User: The target is a bacterial single-stranded DNA-binding protein: MDLNKVMLIGRSTNTLQVKTIESTQSSVVNFTLATNRKYKNKDGNILEDAEYHRCVAYGNTAEILGKYLTKGKKIYLEGRLRTRKWQDSEGHDRFSTEIIVDNFIFLDSKVATTDEVELESGGFDFDDEIPF
The starting design is an 85-residue minibinder: GYTEEDKQLAANFYIADRPGESPEEKIRRFRRSIREYRRTIRYLRRQLRENGSLSEDDREGIREMIRVLRLLIRLYRMAIRRLRQ

This is the structural model for those sequences.
Amino acid sequence: MDLNKVMLIGRSTNTLQVKTIESTQSSVVNFTLATNRKYKNKDGNILEDAEYHRCVAYGNTAEILGKYLTKGKKIYLEGRLRTRKWQDSEGHDRFSTEIIVDNFIFLDSKVATTDEVELESGGFDFDDEIPF
Amino acid sequence: GYTEEDKQLAANFYIADRPGESPEEKIRRFRRSIREYRRTIRYLRRQLRENGSLSEDDREGIREMIRVLRLLIRLYRMAIRRLRQ
């Protein structure tokens, strides 16, 4: 069985516009997620390099993202890669690789964190009961 | 019991629906996700211990991913319990 999985933590670069697919009456949203990486150049200066990821969400996921995901908001998302074929104005085939969002969590609220030492030791039991 | 932070984090967690999926099929899918997250955490912890090529920025990103994956495991367990009610 093949695996197609993407996991990103980043920030939205734009405000979202939710659209409706007329044939299915299902919602869709497109947005760009930026992930940044810092590095030092030869002079010791800290520089930043950004990667931009095309993201697509459908249905309820699209509605929630469209309602709450704003420019600069930090988000974890996961999904799968999908390459979409389209034709440019000259009739040439073009391909766009997109991330189809399966799950996400907004991260701008303070996430409860344990002490970094305790987290690094791996002493937490993920089998703890969670009543709900 | 759940803390107020746990309830807030659960409210920010969204899983895409799959049409026609039974509650039992959802539970199996969620359990697969939990196993995947655990495997990924083990890999990431190994990278922090053993990969001398990681920059401090890379290490910070890996630590943040581990924190998120641990949170996801908790949230998936909550979702499974709701499906079993």
Where does it sit?

Expert: Its third helix lies across the target's strands, with binder M65, V68, L71 and L72 against a largely hydrophobic surface formed by target M7, I9, Y76, I105 and L107. Its first helix runs beside target D102 to F106, and its second reaches target K5, M7 and E78. The target's tail, I130 to F132, also touches the binder. All structures and binding changes here are computed, and none is confirmed by measurement.

User: Assess whether A16L, in the binder's first helix, damages binding.

Expert: It doesn't; predicted binding improves. A16 rests on target D102 and makes backbone hydrogen bonds to D102 and N103, whereas L16 has no lasting contact. The binder shifts: its Y14 leaves target F104, its N12 gains target I105, and its I15 gains target I64. The benefit probably comes from this repositioning. A16L is carried forward into the parent, the best design so far.

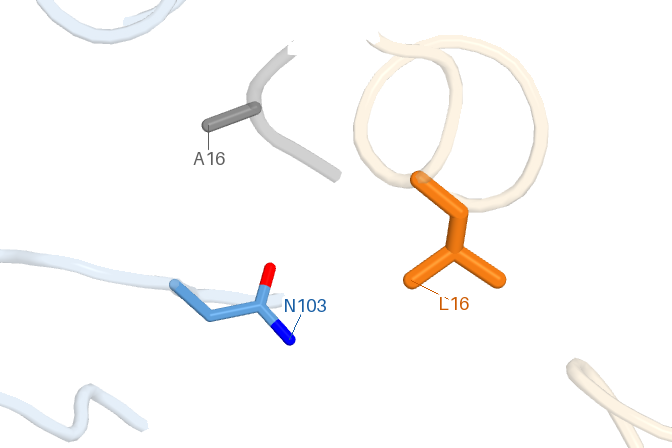
A16L near target N103, with the old binder laid onto the new pose; the old side chain is gray, the new one orange and target residues blue. In every panel, a dashed line is a polar contact in that particular model; the description keeps to bonds found in a majority of the models.

User: Does the R38I candidate, changed in the second helix, bind more tightly than the parent?

Expert: No, predicted binding is essentially unchanged. R38 grazes target F132, while I38 rests against target I130, and binder R45 gains a salt bridge to target D127. These tail contacts bring no clear advantage, so the parent stays.

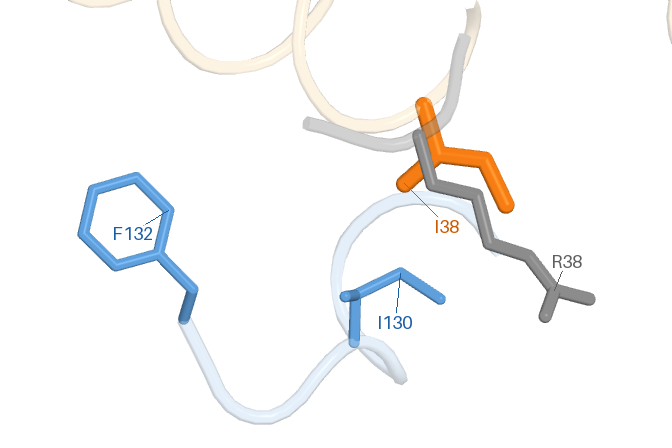
R38I with target I130 and F132.

User: Is D57E, in the third helix, expected to keep, gain or lose binding?

Expert: Likely to keep it. D57 lies against target R37 and K38 and hydrogen-bonds to the K38 backbone. The longer glutamate retains only the packing on K38, which suggests the hydrogen bond is dispensable. D57 stays.

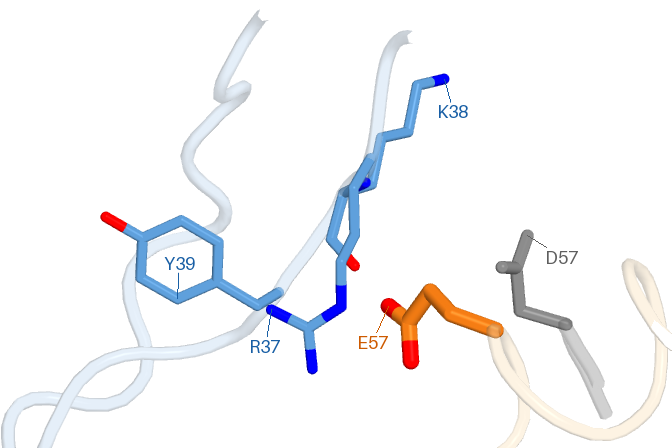
D57E with target R37, K38 and Y39.

User: If R67M is made in the third helix, would you call the result a stronger or weaker binder?

Expert: Neither; it is predicted to be comparable. R67 only brushes target E120, and methionine finds no regular partner. The pose moves and binder Q8 meets target S109, but the substitution is not kept.

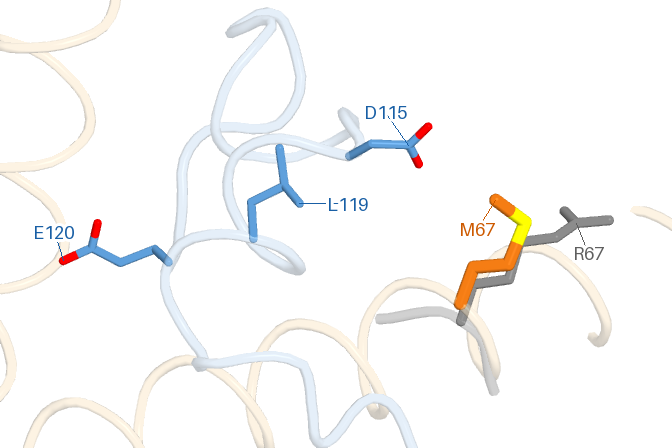
R67M with target D115, L119 and E120.

User: Is the L72Y candidate, also changed in the third helix, a stronger binder?

Expert: No, it is predicted to be far weaker. L72 packs against target Y76 and I105. Tyrosine keeps both and adds packing and a hydrogen bond at target F104, but the binder shifts and its own Y76 loses a hydrogen bond to target N103. The larger, more polar side chain probably fits poorly despite its extra contacts. L72 stays.

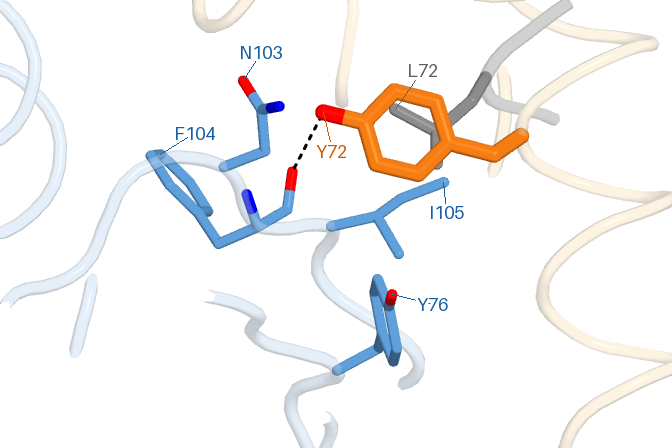
L72Y with target Y76, N103, F104 and I105.

User: Assess whether Y37Q, in the second helix, damages binding.

Expert: It does; predicted binding suffers. Both side chains hydrogen-bond to target E78, and in the shifted pose binder E36 even gains a salt bridge to target K5. The contacts don't explain the loss, though the ring may help hold the binder in place. Y37 stays.

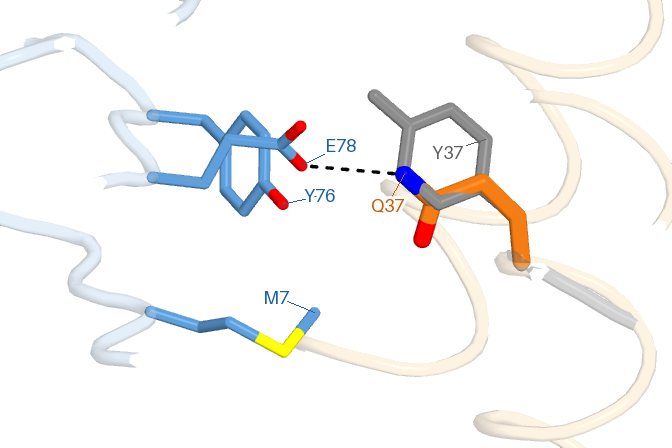
Y37Q with target M7, Y76 and E78, the old binder laid onto the new pose.

User: Does T3Q, in the binder's opening loop, give tighter binding than the parent?

Expert: No, computed binding is about the same. Neither threonine nor glutamine makes consistent contact with the target, and the parent is retained.

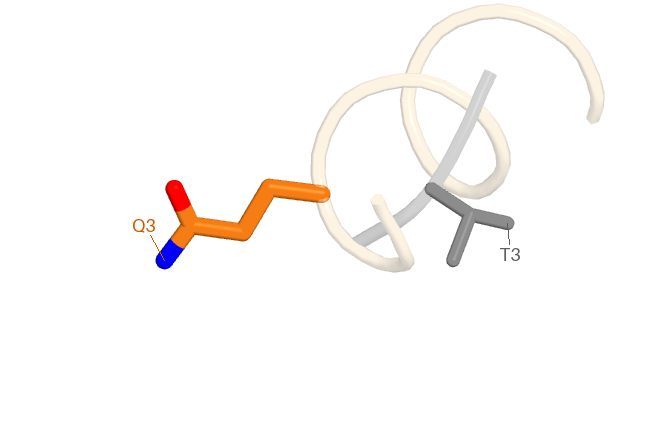
T3Q, the old binder laid onto the new pose, with no target residue close enough to draw.

User: Should R77L, in the third helix, keep, gain or lose binding?

Expert: It is predicted to keep it. R77 skims target F126, and leucine settles against that ring. The hydrophobic pairing is chemically reasonable but brings no evident benefit, so R77 stays.

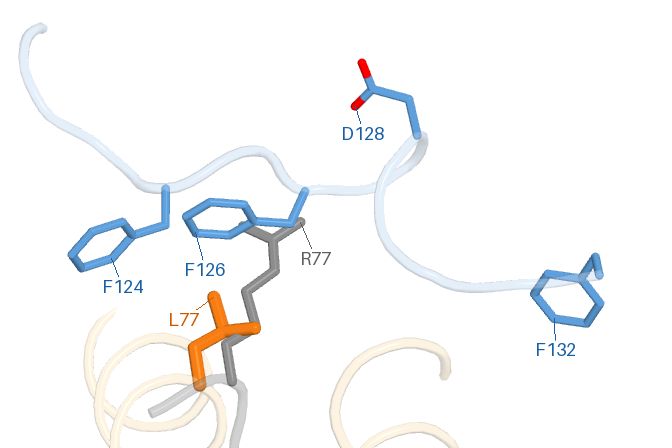
R77L with target F124, F126, D128 and F132.

User: Would R74S, in the same helix, make a stronger or weaker binder?

Expert: Neither, by prediction. R74 has no stable target partner, and serine only just reaches target E120. The arginine seems to contribute little, and the parent is unchanged.

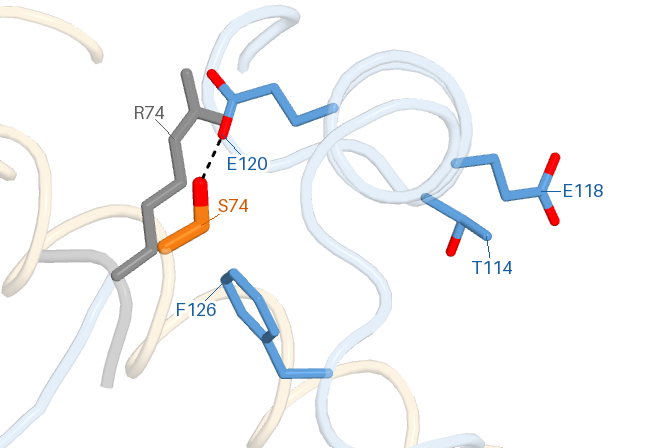
R74S with target T114, E118, E120 and F126.

User: Is the M65E candidate, again changed in the third helix, a stronger binder?

Expert: No, it is expected to be much weaker. M65 nestles among target M7, I9 and Y76. Glutamate keeps only a glancing touch on I9, and the binder adopts a different pose. Burying a charge against this hydrophobic patch is probably too costly. M65 stays.

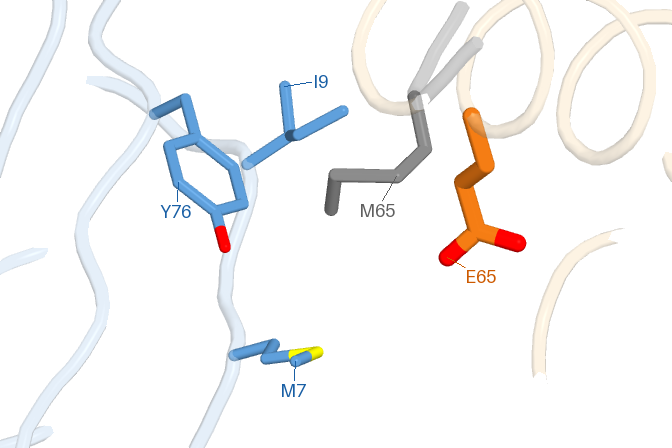
M65E with target M7, I9 and Y76.

User: Assess whether D17R, in the loop after the first helix, damages binding.

Expert: It doesn't; binding is predicted to improve. D17 hardly reaches target N60, whereas R17 lies against target F132. As the pose shifts, binder F13 and L16 also meet F132, and binder Y14 meets target P131. Arginine can stack on aromatic rings and may suit the acidic tail better than aspartate. The parent becomes A16L+D17R.

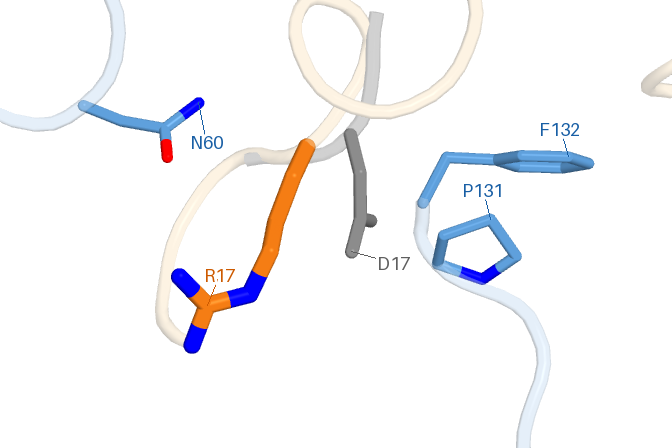
D17R with target N60, P131 and F132, the old binder laid onto the new pose.

User: Does T40V, in the second helix, bind more tightly than this parent?

Expert: No, predicted binding hardly moves. Threonine and valine are similar in shape and both touch target M7, so the hydroxyl appears unimportant. Binder E36 gains a salt bridge to target K5, but the candidate is not adopted.

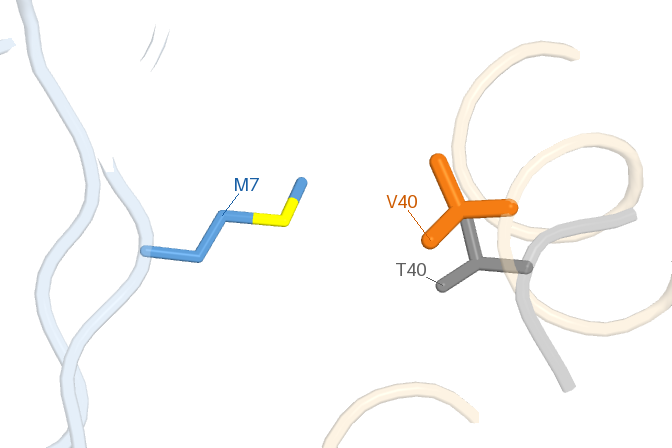
T40V with target M7.

User: Is A79D, in the third helix, expected to keep, gain or lose binding?

Expert: Likely to lose it. A79 touches target F132, and aspartate gives up that contact. The binder shifts, its A11 leaving target Y68 and F106 while its Y14 regains target F104. A negative charge plausibly sits badly beside a phenyl ring on an acidic tail. A79 stays.

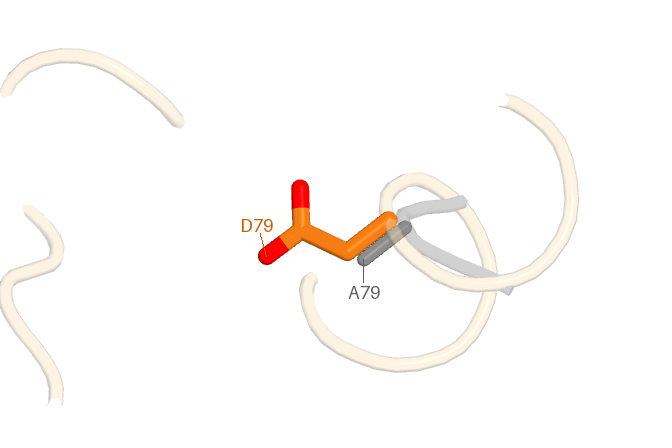
A79D, the old binder laid onto the new pose, with no target residue close enough to draw.

User: If L69F is made in the third helix, is the result stronger or weaker?

Expert: Weaker, in the prediction. L69 contacts target M7, while phenylalanine contacts target Y76 instead. Binder I15 loses target I105 and binder Y37 loses its packing on target E78, although binder E4 gains a salt bridge to target K73 and binder D6 reaches target F124. The ring may be too bulky here, and L69 stays.

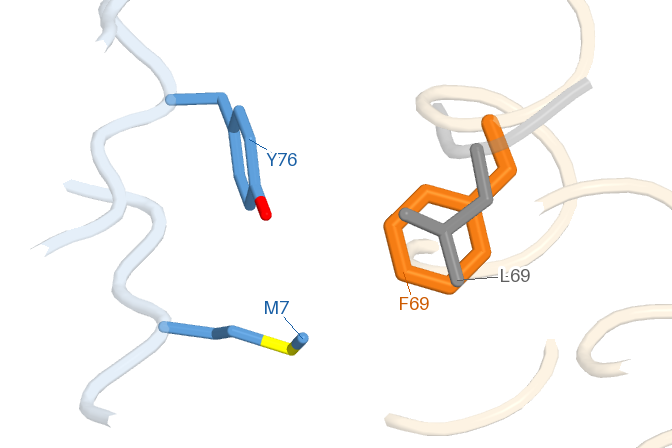
L69F with target M7 and Y76.

User: Is the D57N candidate a stronger binder?

Expert: No, it is predicted to bind about as well. Asparagine keeps target R37 but loses K38, and binder L71 loses target I105. Together with D57E, this suggests that neither the charge nor the exact length matters much here. The parent stays.

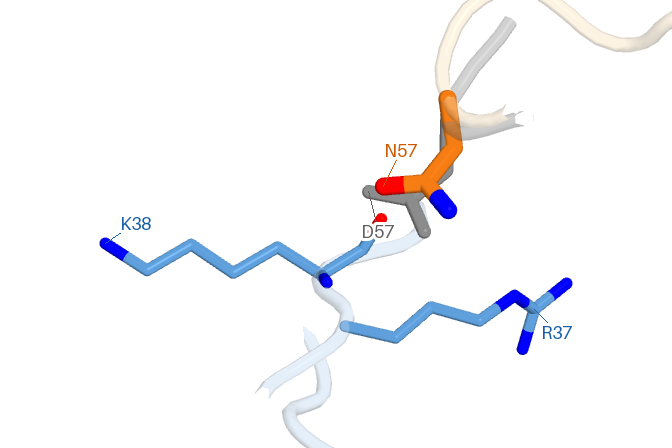
D57N with target R37 and K38.

User: Assess whether L72E damages binding.

Expert: It does; predicted binding suffers severely. Leucine packs against target Y76 and I105, but with glutamate no reliable pose emerges, so new contacts cannot be described. Given L72Y as well, this spot appears to need a nonpolar side chain of moderate size. L72 stays.

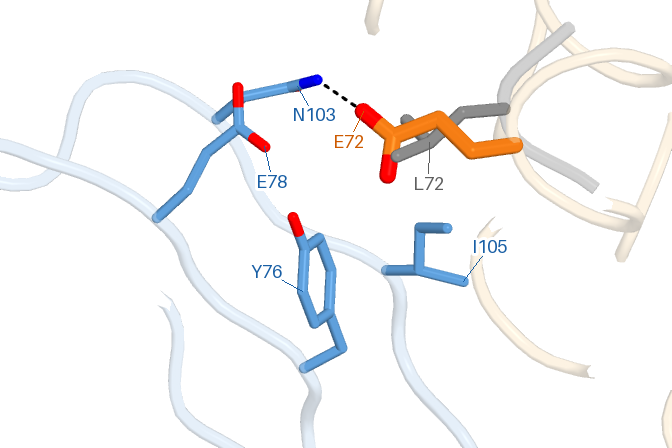
L72E with target Y76, E78, N103 and I105.

User: Does N12L, in the first helix, bind more tightly than the parent?

Expert: Yes, it is predicted to bind more tightly. N12 contacts target I105 and F106 and hydrogen-bonds to the F106 backbone, while L12 merely brushes target N103. In the shifted pose, binder Q8 supplies a hydrogen bond to that backbone and binder Y14 makes one to target N60, though binder A11 and F13 lose contacts. The gain probably lies in this rearrangement. The parent becomes N12L+A16L+D17R.

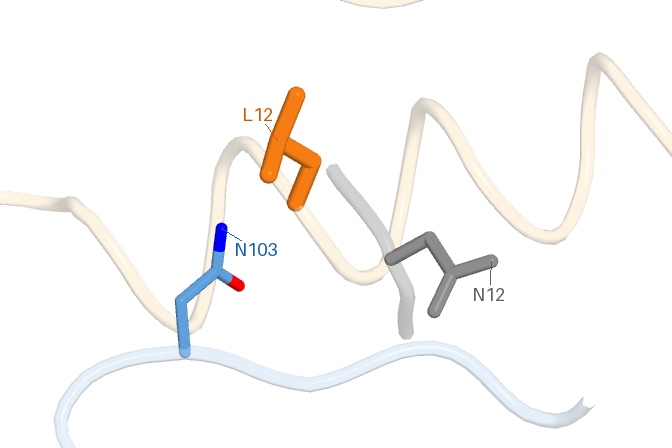
N12L near target N103, the old binder laid onto the new pose.

User: Should E4Y, in the first helix, keep, gain or lose binding?

Expert: Likely to keep it. Both side chains touch target V111, and tyrosine adds a hydrogen bond to the target F106 backbone. The pose shifts and binder D58 forms a salt bridge with target R37, yet the additions bring no clear predicted gain. E4 stays.

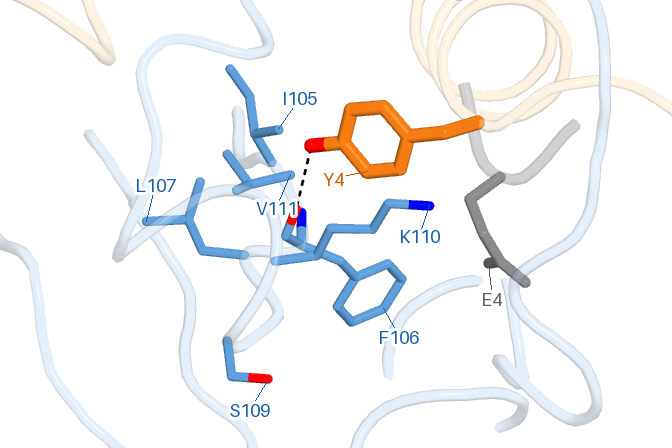
E4Y with target I105, F106, L107, S109, K110 and V111.

User: Which design is best overall?

Expert: N12L+A16L+D17R, which is predicted to bind far better than the start and has a confidently modelled interface. None of the three new side chains holds a steady target contact in that model, so they may act mainly by changing how the binder sits.

Its sequence is: GYTEEDKQLAALFYILRRPGESPEEKIRRFRRSIREYRRTIRYLRRQLRENGSLSEDDREGIREMIRVLRLLIRLYRMAIRRLRQ

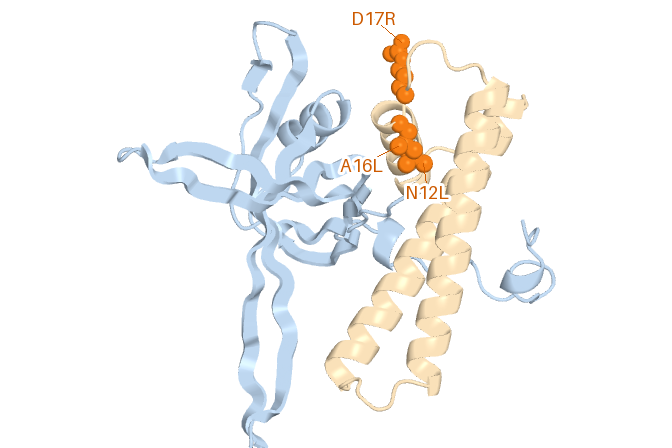
The whole final complex, with the target pale blue, the binder pale orange and side chains that differ from the start as orange spheres.

User: What does this target want from a binder?

Expert: The predictions favor a hydrophobic third-helix face against target M7, I9, Y76, I105 and L107. Binder M65 and L72 are the most sensitive positions tested, and both appear to need a nonpolar, aliphatic side chain. Binder V68 and L71 complete that face, while binder E64 pairs with target K74 and binder Y76 with target N103, though these four are untested.

Around that core, the predictions prefer tyrosine to glutamine at binder 37, facing target E78. They favor leucine at binder 12 and 16 and arginine at 17, with binder Q8, Y14 and I15 making contacts nearby. Binder 3, 4, 38, 40, 57, 67, 74 and 77 tolerate the substitutions tried.

They disfavor acidic residues at binder 65, 72 and 79, and the larger aromatic rings tried at 69 and 72. Extra contacts alone do not ensure better predicted binding, so favor substitutions that leave the hydrophobic core well seated.